User: The target is the Mrr-like N-terminal domain-containing restriction system protein from Actinomycetes, and the starting design is a 94-residue minibinder. How does it sit?

Target: MTRRQDLAGLIPKILRSEQAGAPLSIRDLYRAVERDHPHLVDDELEVSTGAVRWKHEFRWELETLVVKGEVKRRKDLGRGVYSL

Starting design: GVNSLEVNAIVKLPSGEEVEVTLFVEQVDEDADRARFQDAENNVQVMLELYGDKAALFVMYDSKEHEFPLPFESGATLNVRVTIDGDDATLEIL

A model of the two together, with the target as the first chain:
Amino acid sequence: MTRRQDLAGLIPKILRSEQAGAPLSIRDLYRAVERDHPHLVDDELEVSTGAVRWKHEFRWELETLVVKGEVKRRKDLGRGVYSL
Amino acid sequence: GVNSLEVNAIVKLPSGEEVEVTLFVEQVDEDADRARFQDAENNVQVMLELYGDKAALFVMYDSKEHEFPLPFESGATLNVRVTIDGDDATLEIL
Repeated sequence: MTRRQDLAGLIPKILRSEQAGAPLSIRDLYRAVERDHPHLVDDELEVSTGAVRWKHEFRWELETLVVKGEVKRRKDLGRGVYSL
Repeated sequence: GVNSLEVNAIVKLPSGEEVEVTLFVEQVDEDADRARFQDAENNVQVMLELYGDKAALFVMYDSKEHEFPLPFESGATLNVRVTIDGDDATLEIL
């Protein structure tokens, strides 16, 4: 329905499929969205900090999945690394 | 880290309930960095985000996002109150 809902559904799929399920950096996650779902990408729309809005929405959904325990934040592998 | 910001927030909900949260973000590179808090019982989420030399506090309540640019100087601590009233929200720096 919404871009945020689409992004929320994509995150686990990307983490499962990219690099055979290896942990991914947030930049790897953005790259997968840009590559496979360009219709969700609008780099011209920003939030108040100047950050790109679709990436901001992506980060909201990513953090929600981490809190739910559906995605792991892999601090052991560095900042901004995630896995299932 | 290089850039950092701590925010102590009191979020006053329409019910009169107050949710207290402390968020700390340390930014290592130019990409946005963030810290997030959730109170599922009150359906409120708070995110502090740094991007470049700017900061904002985002408050999600009842599926509506409110964004508040914050003054940002690295190493600072801000004390804020966010009041949610219906579809509106305001932020006061204490």

Model: The binder lays a sheet across a target helix bearing His56, Arg59, Trp60, Glu63 and Thr64. Binder Arg36, Gln45, Met47 and Phe58 gather around Trp60, while Tyr51 and Lys54 meet the target loop around Thr49. Binder carboxylates pair with target Arg53, Arg59 and Arg79. All structures and binding effects here are computed predictions, with no laboratory measurement behind them.

User: Binder Tyr51 rests on target Thr49, Gly50 and Ala51. What does Y51K do?

Model: Predicted affinity is about the same, so the starting design remains the reference, the best so far, against which each variant is judged. Lysine keeps contact with Gly50 and Ala51, and binder Glu49 picks up Thr49. The ring appears dispensable, perhaps because lysine's long hydrocarbon stem can cover part of the same loop.

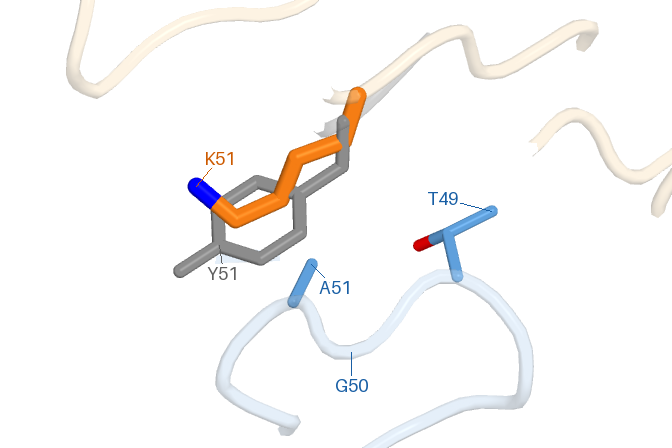
Y51K beside target Thr49, Gly50 and Ala51, with the old side chain gray, the new one orange and the target's residues blue. These views use one predicted model apiece and draw its polar contacts as dashes; the discussion ignores those that don't recur across predictions.

User: What about K54R, where the binder's lysine leans on target Thr49?

Model: The calculation shows no real preference, and Lys54 stays. Arginine lies against the same threonine, so the two long, positive side chains seem interchangeable here.

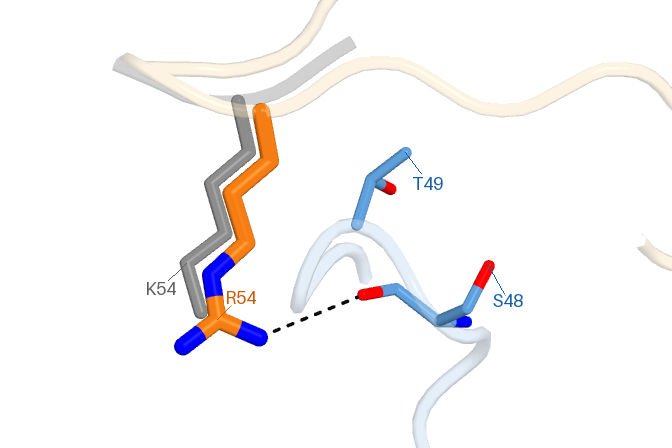
K54R with target Ser48 and Thr49.

User: Binder Met47 lies against target Trp60. How does M47Q fare?

Model: Predicted affinity hardly moves, and the replacement is not kept. Glutamine, similar in length, still covers Trp60. Binder Arg36 and Gln45 gain hydrogen bonds to that residue, while binder Arg34 loses its links to target Glu63 and Tyr82, so gains and losses may cancel.

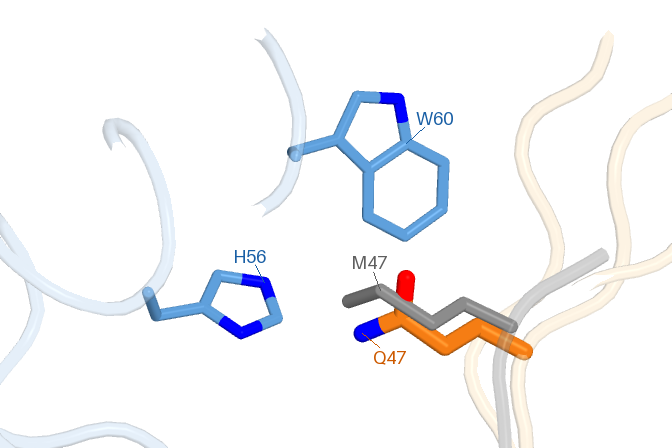
M47Q with target His56 and Trp60.

User: Take Y51F+E65A. Binder Tyr51 covers the target's Thr49 loop, and Glu65 forms a salt bridge with target Arg53 and hydrogen bonds with His56 and Trp60.

Model: The pair is disfavored by the calculation, which finds no reliable placement for the binder. Since position 51 tolerates lysine, losing Glu65's polar network is the likelier cause, but neither replacement is tested alone.

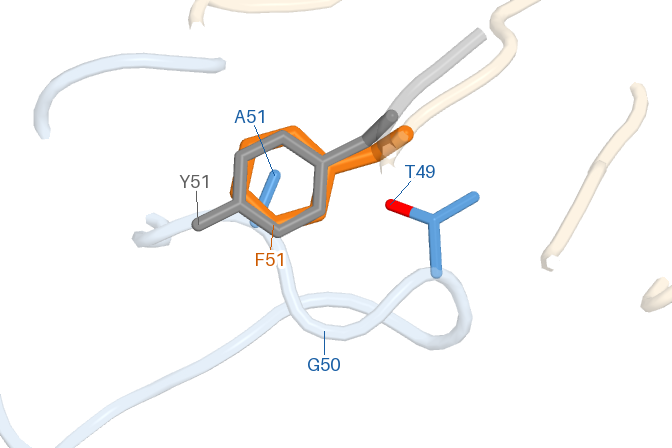
Y51F, one replacement of the pair, with target Thr49, Gly50 and Ala51.

User: Binder Phe58 sits against target Val47, His56 and Trp60. What happens with F58M?

Model: Predicted affinity is lower. The docking becomes too uncertain to read new contacts. A flat, rigid ring probably fills the space among those target residues in a way that flexible methionine cannot, although both are hydrophobic.

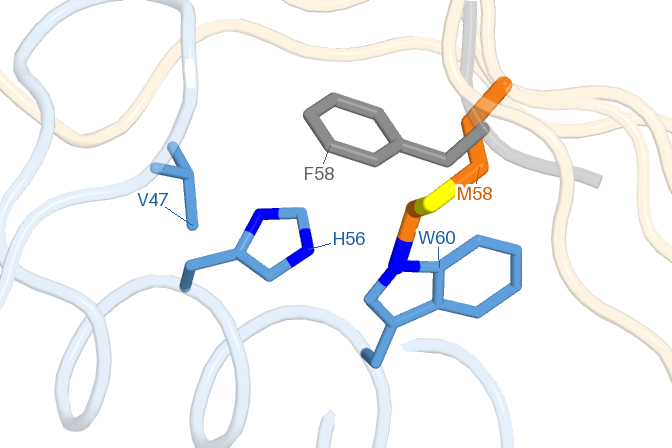
F58M with target Val47, His56 and Trp60.

User: And A56V? The binder's alanine only grazes target Ser48 and Thr49.

Model: The calculation disfavors it and gives no dependable arrangement of the complex. Valine's branched side chain may crowd the target loop. A light contact need not mean there is room to spare.

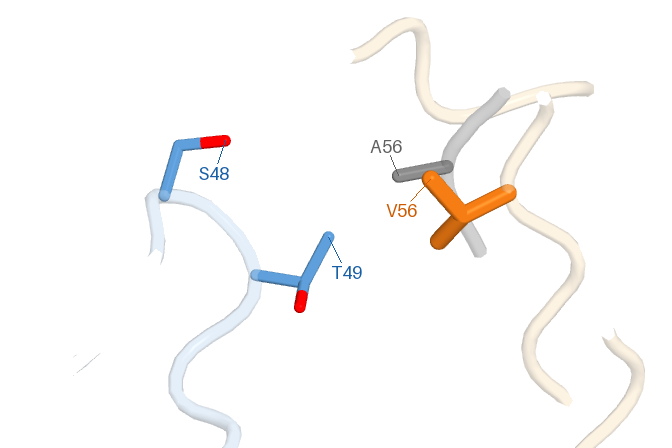
A56V with target Ser48 and Thr49.

User: Val28, in a binder loop, touches target Arg79. What does V28E bring?

Model: Predicted affinity is higher, and this variant becomes the reference. Glu28 still lies against Arg79 and adds a hydrogen bond to it through the binder's backbone. A negative side chain plausibly suits the arginine's surroundings, though this model shows no salt bridge between them.

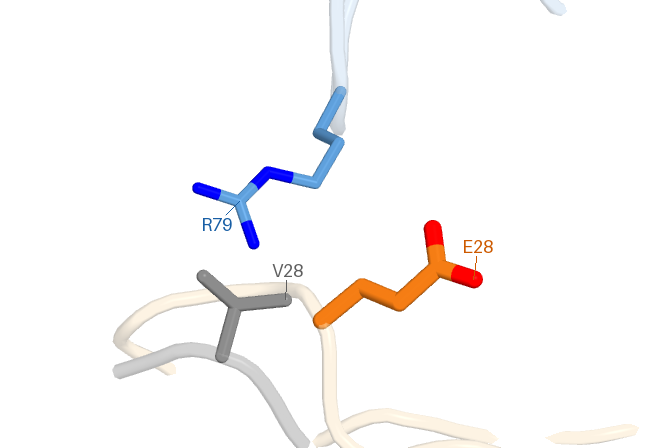
V28E with target Arg79.

User: Next is D31E+F58M. Binder Asp31 hydrogen-bonds to target Tyr30 and pairs with Arg59, while Phe58 contacts target Val47, His56 and Trp60.

Model: This combination is strongly disfavored by the calculation, and the binder has no trustworthy position. F58M is already unfavorable alone, so the missing ring is a reasonable suspect. The share due to D31E cannot be separated.

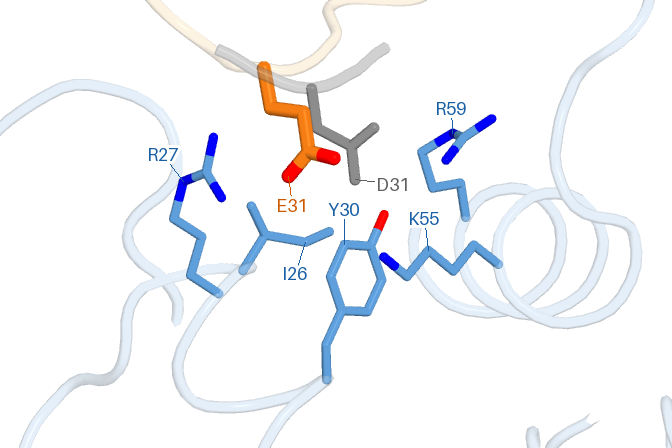
D31E, one replacement of the pair, with target Ile26, Arg27, Tyr30, Lys55 and Arg59.

User: What about D31E+R36F? Binder Asp31 again starts at target Tyr30 and Arg59, and Arg36 stretches over target Trp60, Glu63 and Thr64, hydrogen-bonding to the threonine.

Model: Predicted affinity is much higher, and both replacements join V28E in the reference. Phe36 gives up the hydrogen bond but covers the same helical patch and extends to target Val67. Glu31 keeps the Arg59 salt bridge and lies against target Arg27 and Tyr30. Nearby, binder Glu26 takes over the backbone hydrogen bond to Arg79.

An aromatic ring should suit the nonpolar surface of Trp60 and Val67, and it removes a positive charge facing an arginine-rich target. That is an inference, however, and the gain belongs to the pair.

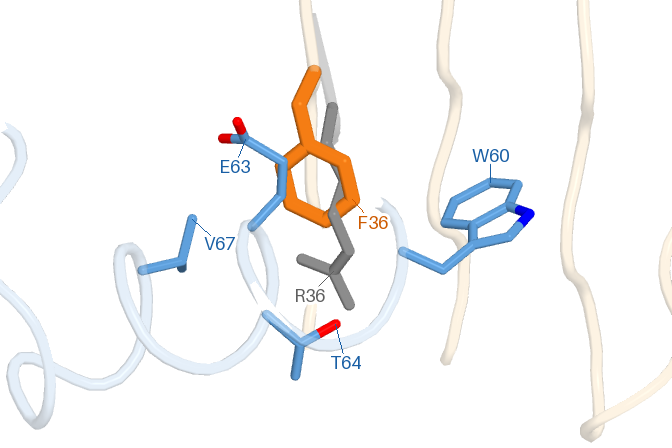
R36F, one replacement of the pair, with target Trp60, Glu63, Thr64 and Val67.

User: Binder Pro69 just brushes target Ser48. How does P69H compare?

Model: It comes out with lower predicted affinity and is dropped. Histidine finds no lasting partner, and elsewhere binder Glu31 loses its salt bridge to target Arg59. Proline may help shape this strand, but the local contacts do not explain the result.

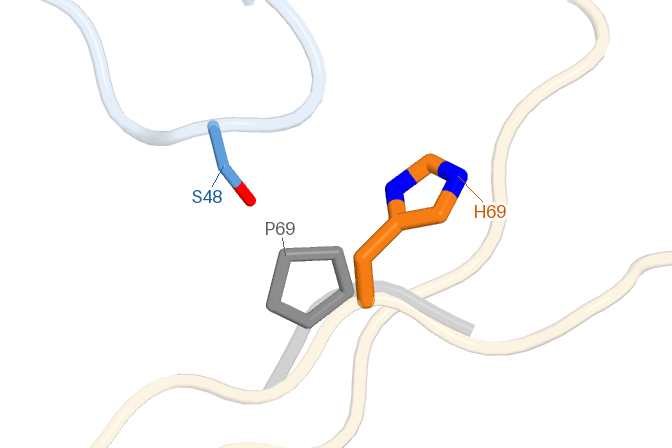
P69H with target Ser48.

User: In E26D+F58Q, binder Glu26 starts with its backbone bonded to target Arg79, and Phe58 is against target Val47, His56 and Trp60. What is the outcome?

Model: Predicted affinity is far lower. Asp26 scarcely reaches Arg79, and Gln58 keeps His56 and Trp60 but loses Val47. Salt bridges to target Arg27 and Arg59 also disappear. The result fits a need for the ring at 58, as F58M suggests, although E26D may contribute.

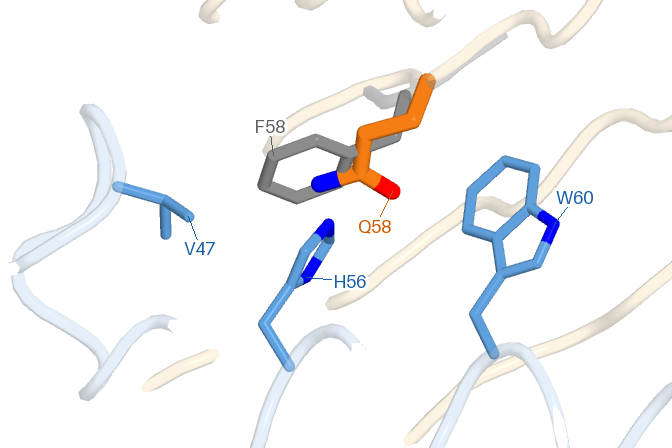
F58Q, one replacement of the pair, with target Val47, His56 and Trp60.

User: Binder Asp29 forms a salt bridge with target Arg27. What does the charge reversal D29R do?

Model: Predicted affinity is essentially unchanged, so the reference stands. Arg29 holds no steady contact with the target, while binder Ala32 and Arg34 gain contacts with target Arg59 and Glu63. The original salt bridge seems to add little, perhaps because the loop can readjust.

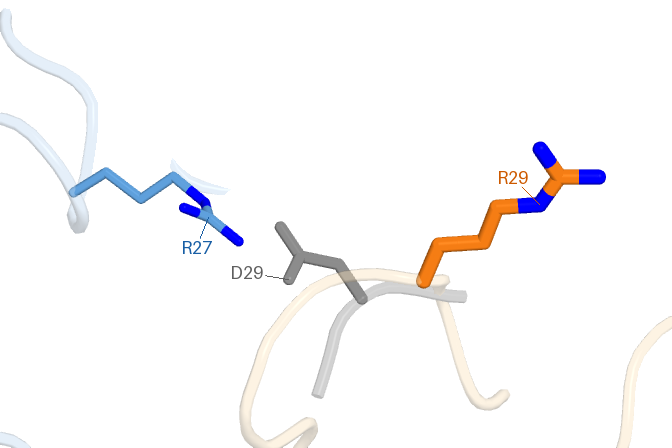
D29R with target Arg27.

User: Back at binder Ala56, lightly touching target Ser48 and Thr49, what about A56S?

Model: The calculation rates it level with the reference, and alanine stays. Serine hydrogen-bonds to Ser48, while binder Glu67 loses its packing against that residue. Taken with A56V, this suggests that small size matters more here than polarity.

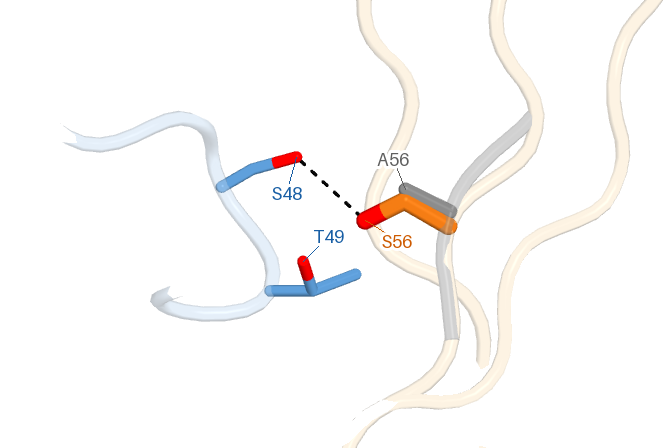
A56S with target Ser48 and Thr49.

User: And D29T, at the binder aspartate that pairs with target Arg27?

Model: It is neither favored nor disfavored by the calculation, and is not carried forward. Thr29 only skims target Arg79, while binder Glu31 moves its salt bridge from target Arg59 to Arg27. With negative, positive and neutral residues faring alike, position 29 looks permissive.

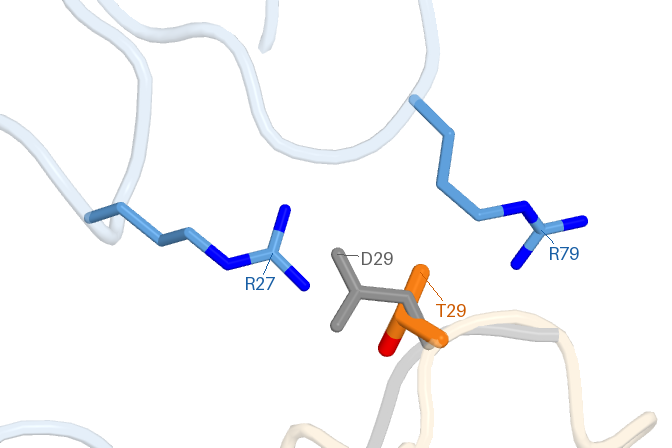
D29T with target Arg27 and Arg79.

User: Binder Gln45 lies on target Trp60 and hydrogen-bonds to Thr64. How does Q45E turn out?

Model: It is favored by the calculation and becomes the new reference. Glu45 stays against Trp60 and now hydrogen-bonds to it in place of Thr64, while binder Glu65 lets go of the tryptophan. A carboxylate is a good acceptor for the indole NH, and extra negative charge may suit this basic site.

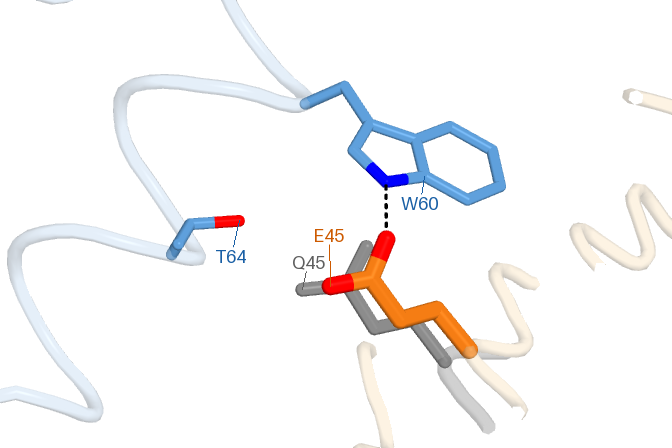
Q45E with target Trp60 and Thr64.

User: The binder's Met60 also touches the target's Trp60. What does M60F do?

Model: Predicted affinity is much lower, so methionine stays. Phe60 still contacts the tryptophan, but binder Glu45 loses its hydrogen bond there and turns to target Arg4 and Thr64. The bulkier, stiffer ring probably disturbs the close fit of side chains around Trp60.

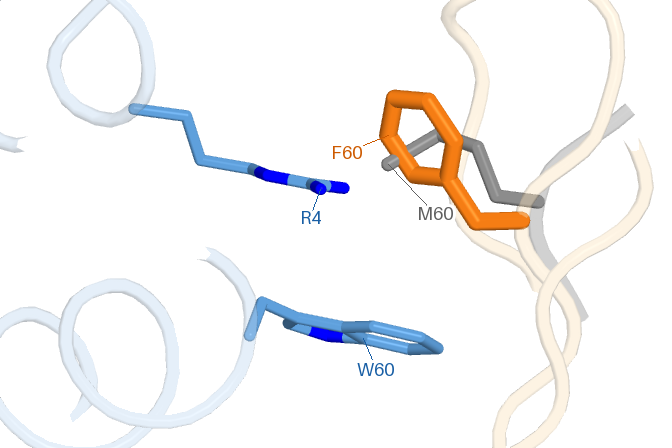
M60F with target Arg4 and Trp60.

User: Which design is best overall?

Model: The one carrying V28E+D31E+R36F+Q45E, whose predicted affinity is much higher than the starting design's. Its interface is modelled with confidence, and in that model binder Glu28 forms a salt bridge with target Arg79, while Glu31 pairs with target Lys55.

Final design: GVNSLEVNAIVKLPSGEEVEVTLFVEQEDEEADRAFFQDAENNVEVMLELYGDKAALFVMYDSKEHEFPLPFESGATLNVRVTIDGDDATLEIL

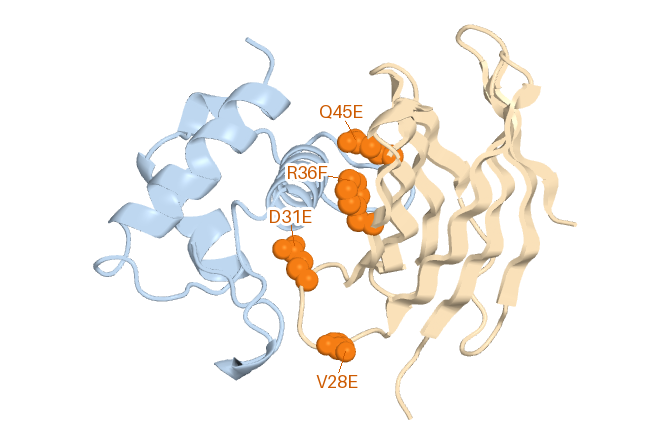
The whole final complex, with the target pale blue, the binder pale orange and the side chains that differ from the start as orange spheres.

User: What does this target want from a binder?

Model: The predictions favor a fitted cover around target Trp60. That means the aromatic ring at binder position 58, flexible methionine at 60 and a glutamate at 45 to accept a hydrogen bond. Phenylalanine at 36 extends the cover to target Val67, though it is favored only as a pair with Glu31. Around this core, the calculation leans toward acidic residues facing the target's positive charges: binder Glu28 at Arg79, Glu31 near Lys55 and Arg59, and probably Glu65 at Arg53.

Binder positions 29, 47, 51 and 54 tolerate the single replacements tried, without predicted gain. The predictions argue against removing the ring at 58, putting a branched side chain at 56 or a bulky ring at 60, and exchanging Pro69 for histidine.